The target was the N-acetyltransferase domain of YitH, an uncharacterized protein from Bacillus subtilis.

Target sequence: DELIKLHEEHVSGLLRLCGQAGWPDYGEQELKLLVQQGRFFGYQNVSGDIISCIGLFLFGRLTSIGLVIVDKEYQRLGLGRRMVNACITQTDENTAIRLCATKEGLPLYEKAGFHTAGSVRKYSCHSFQPYTKKLD

Starting minibinder sequence: QSFSLYFFAGEIPIVPGVWTAFVVEEEVDVGDENGEYTPEELLELFERIVETAPDEVILEMQAMGLFRPLLARRRRR

The predicted pose of the binder on its target:
Amino acid sequence: DELIKLHEEHVSGLLRLCGQAGWPDYGEQELKLLVQQGRFFGYQNVSGDIISCIGLFLFGRLTSIGLVIVDKEYQRLGLGRRMVNACITQTDENTAIRLCATKEGLPLYEKAGFHTAGSVRKYSCHSFQPYTKKLD
Amino acid sequence: QSFSLYFFAGEIPIVPGVWTAFVVEEEVDVGDENGEYTPEELLELFERIVETAPDEVILEMQAMGLFRPLLARRRRR
Repeated sequence: DELIKLHEEHVSGLLRLCGQAGWPDYGEQELKLLVQQGRFFGYQNVSGDIISCIGLFLFGRLTSIGLVIVDKEYQRLGLGRRMVNACITQTDENTAIRLCATKEGLPLYEKAGFHTAGSVRKYSCHSFQPYTKKLD
Repeated sequence: QSFSLYFFAGEIPIVPGVWTAFVVEEEVDVGDENGEYTPEELLELFERIVETAPDEVILEMQAMGLFRPLLARRRRR
């Protein structure tokens, strides 16, 4: 089976996958914008459900990959690797590619040829109330 | 309501033909008495990024999971 290109009609499926992954709070509007501004691909099951996705975002000589998700029931079938390889094949040899990986996902990217270059630290504030918008 | 910011360790060069992955480390709660940032400092930084960063930078950060999406609330489009 081949990857299909995803469009706005598939956003509900993307929302479901994001929920399974426990990822940052992507809402329907945010996903719609991402699909409009990036190139999304995924696999479907026989019922037409979106069971995996990957987003490709082109910024000239840089391509960023994000939202790489495989439905939990379809994991360990090589779908993530296949999606990553397909996206790499679409990328010019003169283009840098980068992404942020969870610790669980990192081996997949290393096997695809990605170098681990460092880390990203997340700082979160929970239950914070915005103060006034006036700045000093 | 909550918000998050992500910081890269070191410089991140764009090198043609090089494929680079960055590992997301554990979350650091802001408000720790010995933390690097207060909640107010993080909110101020967050707001400055939203106001001043080019749309492409914000889109990449959102696409990589590095930024809470405020794109739907920006009305410059």

All structures and changes in binding described here came from computation, not from measurement.

The first mutant, I12V+E26Q, altered two binder loop residues at the fringe of the interface: I12 grazed target R98, and E26 grazed target R121 and K122. Predicted binding was about the same, so the starting sequence remained the working design. The mutant could not be placed reliably on the target, leaving no new contacts to interpret.

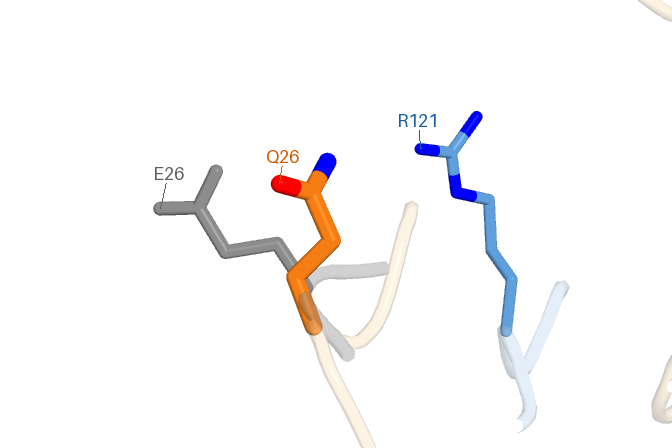
E26Q is shown near target R121, with the old side chain gray, the new one orange and the target's residues blue. Dashes in these pictures mark polar contacts in a single prediction; the text follows the consensus of the predictions, so the two can differ.

In Y6W+E60Q, binder Y6, on the first strand, had rested against target V120 and K122 and hydrogen-bonded to the latter. E60, on the binder's second helix, had touched target F59, hydrogen-bonded to S64 and formed a salt bridge with R98. The pair ranked level with the working design and was dropped. Both new residues kept some packing but lost the polar bonds. Either those bonds mattered little, or one mutation offset the other.

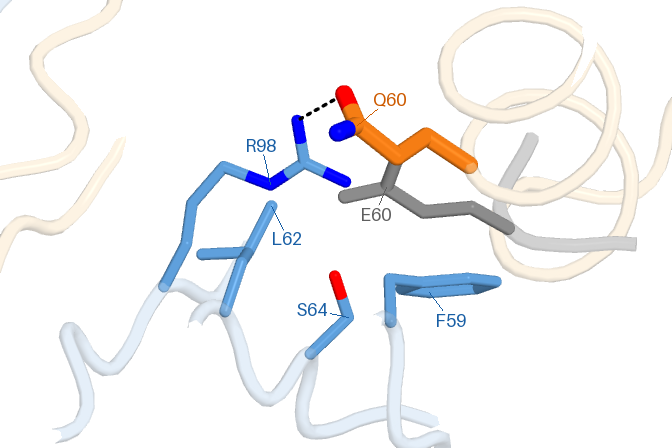
E60Q is shown with target F59, L62, S64 and R98.

E27M+E44A replaced a loop glutamate that hydrogen-bonded to target S124 and H126, and a first-helix glutamate with no lasting target contact. Predicted affinity hardly moved, and neither mutation was kept. M27 lay along target R121, K122 and Y123 and gained a backbone hydrogen bond to K122, while binder V28 lost its own. The loop appeared to have merely redistributed its contacts.

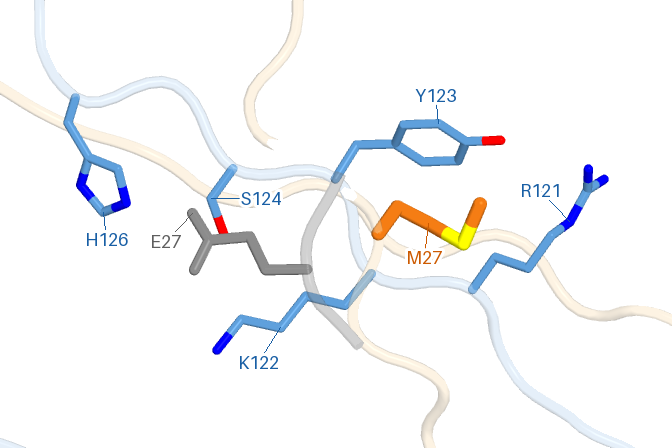
E27M is shown beside target R121, K122, Y123, S124 and H126.

V15F put an aromatic ring at a loop position where valine had only brushed target A96. The ranking was essentially unchanged, and valine stayed. Without a trustworthy model of this complex, it was unclear whether the ring reached the target.

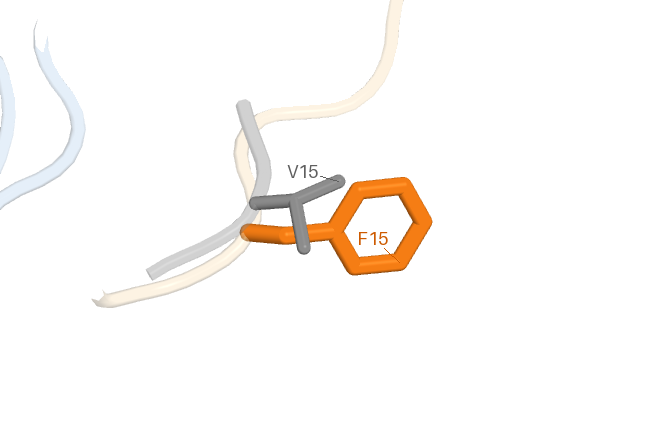
V15F is shown with no target residue close enough to be drawn.

Next came T20E+E60A. T20, on the binder's second strand, made backbone hydrogen bonds with target I97 and L99 and touched A117, while binder E60 engaged target F59, S64 and R98. Predicted binding stayed much as before, and the mutant was set aside. E20 preserved the backbone bonds and formed a salt bridge with target R98, whereas A60 retained only the F59 contact. One acid may have stood in for the other as the arginine's partner.

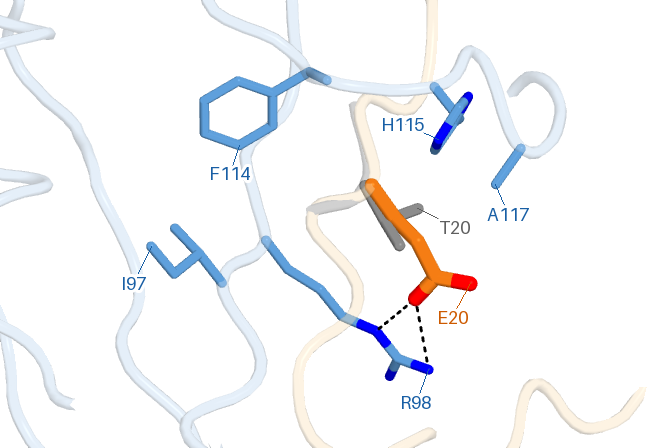
T20E is shown among target I97, R98, F114, H115 and A117.

E40Q+Q62H changed a residue in each binder helix. E40 had leaned on target F128, and the backbone of Q62 had hydrogen-bonded to target Y26. There was no appreciable change in predicted affinity, so the working design stood. The modelled arrangement was too uncertain to suggest why.

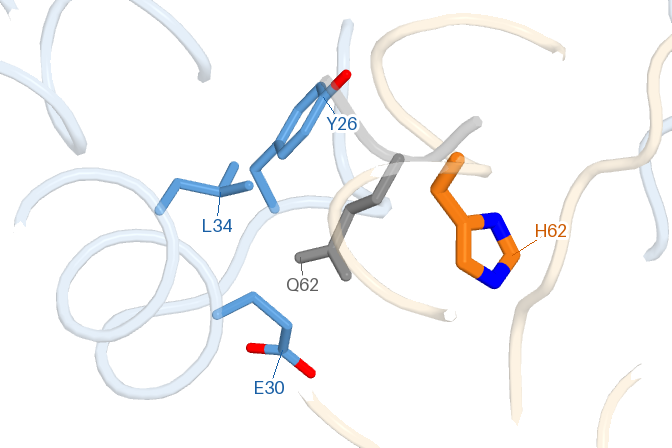
Q62H is shown near target Y26, E30 and L34.

Q1V+P16L replaced the binder's first residue, whose backbone paired with target F128, and a loop proline lying against target N94. This mutant ranked about the same and was not retained. No dependable structure emerged to show where the new hydrophobic side chains sat.

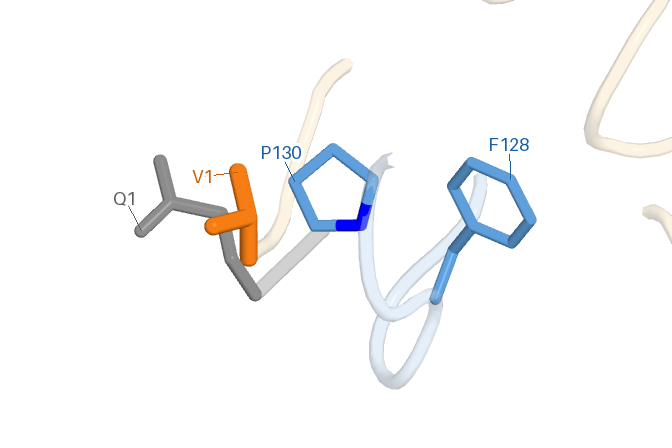
Q1V is shown with target F128 and P130.

F7L+A21V involved both binder strands. F7 paired through its backbone with target R121 and touched Y123. A21 paired with target H115 and A117, but packed only against F114. Predicted binding was stronger, and this became the working design. L7 kept the contacts of phenylalanine, while V21 additionally reached target L99, L106 and T116. Valine suits a strand, and its branched side chain plausibly filled a largely hydrophobic space that alanine left open, although the two mutations were not tested separately.

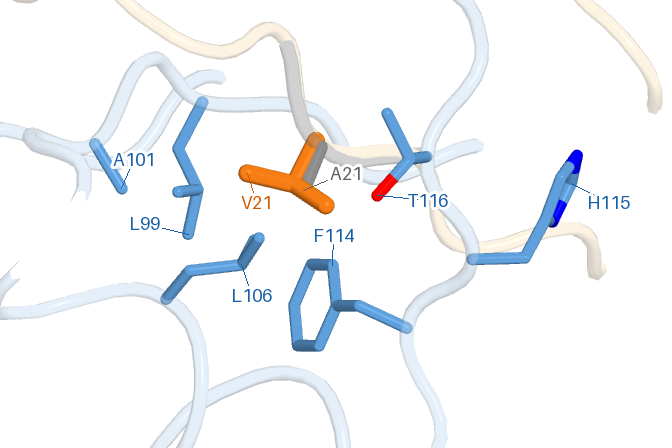
A21V is shown among target L99, A101, L106, F114, H115 and T116.

I12P returned to the loop isoleucine that had only glancing contact with target R98. It ranked higher and was carried forward. The backbone of P12 accepted a hydrogen bond from target R98, and nearby binder I14 settled against the same arginine. Proline restricts backbone motion, so it may have held the loop in a shape suited to these contacts, which the earlier valine was less able to do.

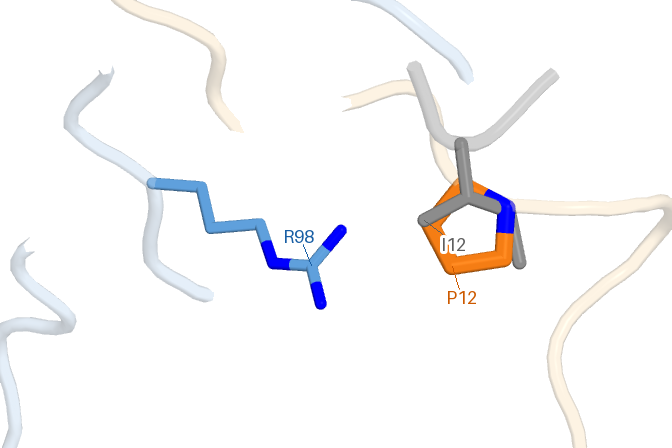
I12P is shown next to target R98.

In T20S+V23I+P39I, the second-strand residues T20 and V23 both paired with the target's backbone, with T20 also touching target A117 and V23 touching target K103 and L106. P39, in the binder's first helix, lay against target C125 and F128. Predicted affinity was lower, and the mutations were discarded. The backbone bonds survived, but S20 lost target A117, I39 lost target F128, and I23 traded target K103 for T116. Poorer packing was a likely cause, though no single mutation could be blamed.

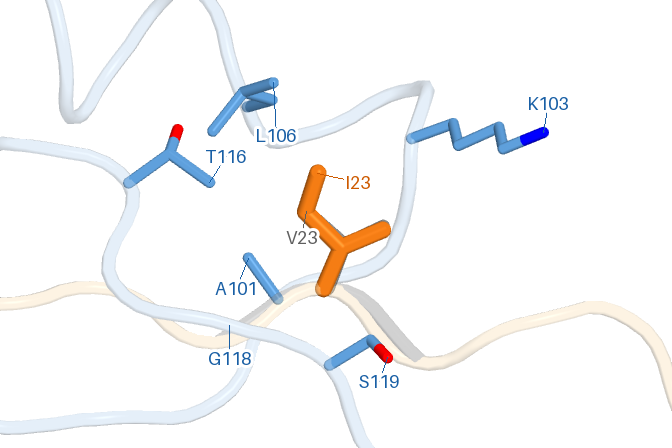
V23I is shown with target A101, K103, L106, T116, G118 and S119.

V21A+Q62L removed the valine nestled among target L99, L106, F114 and T116, along with the helix glutamine whose backbone bonded to target Y26. The mutant ranked far lower and was rejected. Of the valine's packing partners, A21 retained only F114. L62 kept its backbone bond and added packing against target Y26 and L34. The space reopened around binder position 21 was therefore the likelier explanation, in keeping with F7L+A21V, but a cost from leucine could not be excluded.

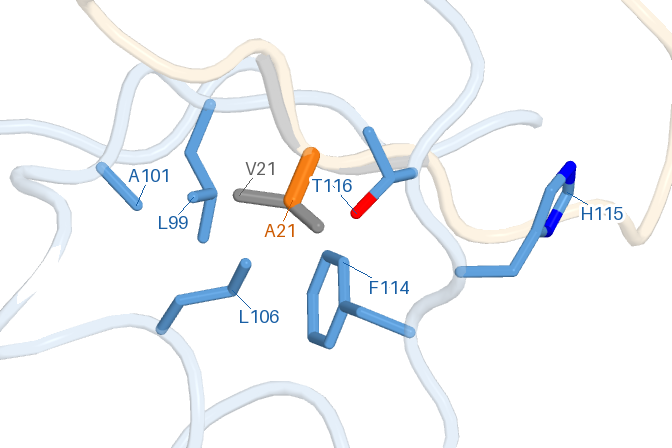
V21A is shown among target L99, A101, L106, F114, H115 and T116.

Y6W+G31D followed. In the working design, binder Y6 hydrogen-bonded to target W23 and touched V120 and K122, while loop residue G31 had no persistent partner. Predicted affinity was higher, and both mutations were adopted. The broader ring of W6 packed against target W23, V120, R121 and K122. D31 touched target C125 and hydrogen-bonded to the backbone of H126 and S127, as well as to the S127 side chain. Aromatic packing and a new polar anchor could each have contributed.

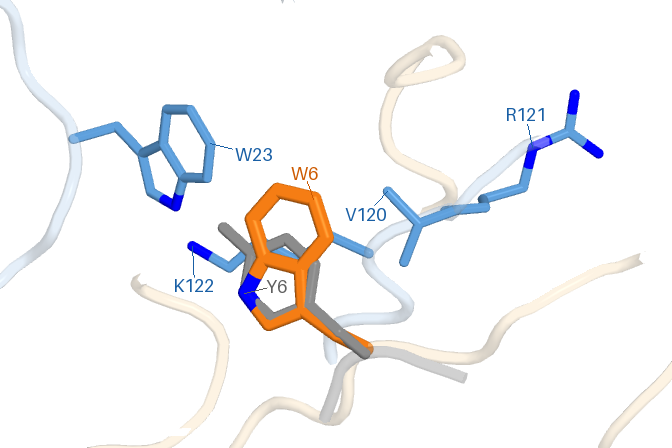
Y6W is shown beside target W23, V120, R121 and K122.

V23R+V24R+E60A made the binder more positively charged. On its second strand, V23 had touched target K103 and L106, and V24 had touched target W23, A101, T102 and V120. Binder E60 still met target F59, S64 and R98. Predicted binding was much weaker, and the working design was left alone. R23 lost target K103, R24 lost target W23 and V120, and A60 kept only target F59. Binder W6 also parted from target W23. Because E60A had been tolerated earlier, bulky charges in a hydrophobic stretch were a reasonable suspect, although this time there was no E20 to take over the salt bridge.

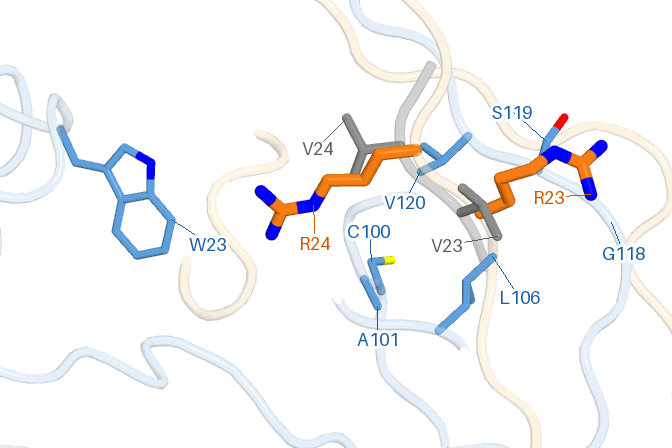
V23R+V24R is shown with target W23, C100, A101, L106, G118, S119 and V120.

W19R+F22T+M64L exchanged three large hydrophobic residues. On the binder's second strand, W19 touched target I88, I97, A112, G113 and F114, and F22 touched target R98, A117, G118 and S119. M64, on the second helix, met target L99 and C100. The combination ranked higher and became the working design.

R19 still lay against target I88, I97 and F114, presumably using the nonpolar stem of its side chain. T22 preserved the strand pairing and added a hydrogen bond to the backbone of target A117, while L64 extended its packing to target R98. Threonine's hydroxyl and its preference for strands may have helped, but the gain could be credited only to the set.

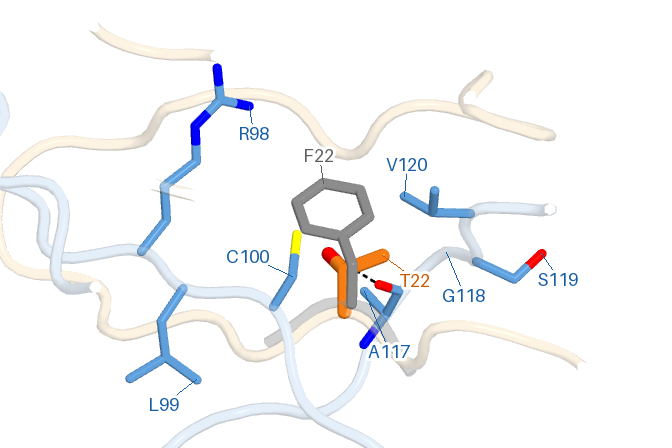
F22T is shown among target R98, L99, C100, A117, G118, S119 and V120.

In V23R+E25L, the strand valine had contacted target K103, L106 and S119, and the loop glutamate had touched target S119, paired with the V120 backbone and formed a salt bridge with R121. Predicted affinity was far lower, so neither mutation was kept. R23 again lost target K103. L25 packed along target S119, V120 and R121 but could not pair with the arginine's charge, and binder V24 and G65 lost contact with target W23. The missing salt bridge was a plausible cause, though its effect was entangled with that of V23R.

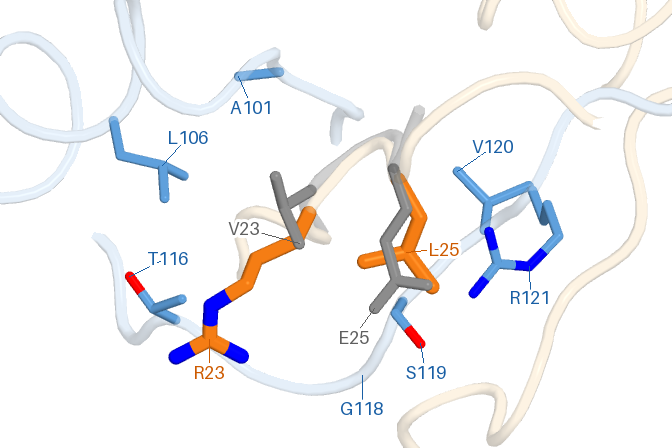
V23R+E25L is shown with target A101, L106, T116, G118, S119, V120 and R121.

W6Y restored the original tyrosine where tryptophan lay against target W23, V120 and K122. Predicted binding was weaker, and W6 stayed. Y6 kept target V120 and K122 but no longer reached W23. Binder V24 and G65 also lost that target residue, and binder F67 lost its backbone bond to target Y26. This single mutation isolated a predicted benefit of tryptophan, probably from organizing contacts around target W23. In Y6W+E60Q, the benefit may have been cancelled by E60Q or may have needed the later mutations.

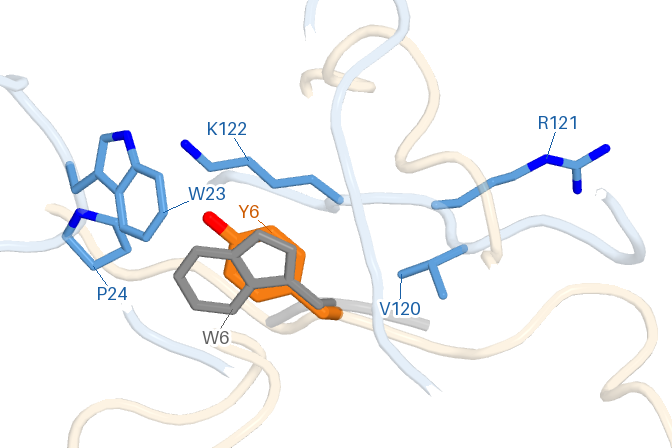
W6Y is shown near target W23, P24, V120, R121 and K122.

V23R+L59A replaced the strand valine beside target K103, L106 and S119, and a second-helix leucine touching target Q37 and F59. The mutant ranked about even with the working design and was not adopted. R23 kept target L106 and made backbone bonds with G118 and V120, while A59 kept only target F59, which binder A63 now touched too. Arginine was thus tolerable at position 23, at least alongside L59A. This suggested that the earlier large drops owed more to its companions, V24R+E60A and E25L, or to those particular combinations.

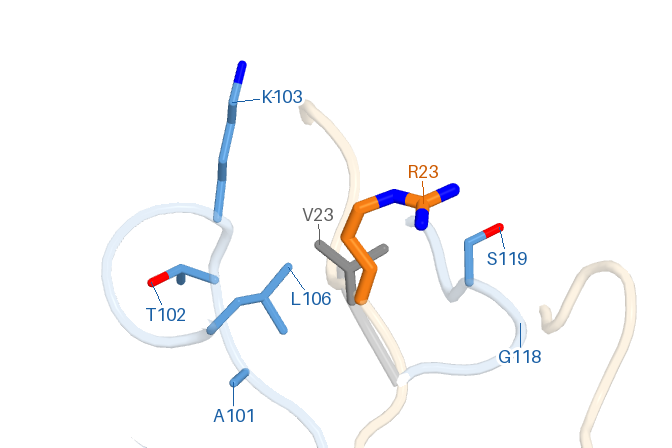
V23R is shown with target A101, T102, K103, L106, G118 and S119.

The best design overall carried Y6W+F7L+I12P+W19R+A21V+F22T+G31D+M64L. It ranked far higher than the starting minibinder, and its interface was predicted with confidence.

Final sequence: QSFSLWLFAGEPPIVPGVRTVTVVEEEVDVDDENGEYTPEELLELFERIVETAPDEVILEMQALGLFRPLLARRRRR

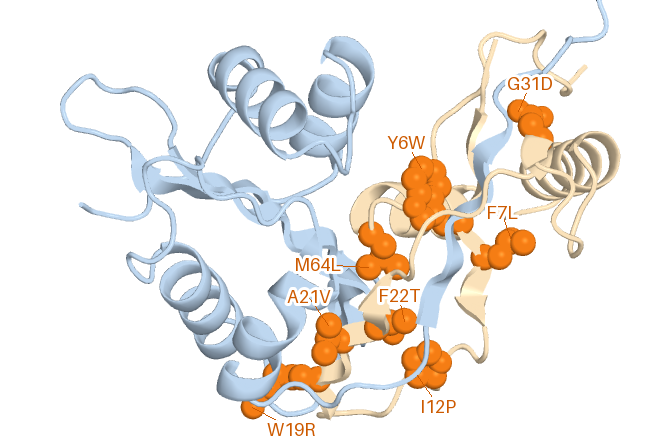
The whole final complex is shown with the target pale blue, the binder pale orange and the side chains that differ from the start as orange spheres.

Against this target, the predictions favored a binder built on backbone pairing. Its first strand ran along target S119 to C125, and its second paired with target I97 to A101 on one side and H115 to V120 on the other. Those bonds persisted at the mutated positions even in low-ranking mutants, so side-chain fit seemed to set the designs apart.

The clearest preferences, each tested alone, were tryptophan at binder position 6, against target W23, and proline at position 12, near target R98. Combined mutations supported valine at 21 for the pocket lined by target L99, L106 and F114, and aspartate at 31 for hydrogen bonds to target H126 and S127. Binder R19, T22 and L64 were favored as a group, and L7 only alongside V21.

The predictions also favored keeping a compact hydrophobic residue at binder position 24 and an acid at 25, facing target R121. The changes to avoid, all judged in combinations, were shrinking position 21 to alanine, putting arginine at 24 while removing the acid at 60, giving up the charge at 25, and disturbing the packing at 20, 23 and 39 together.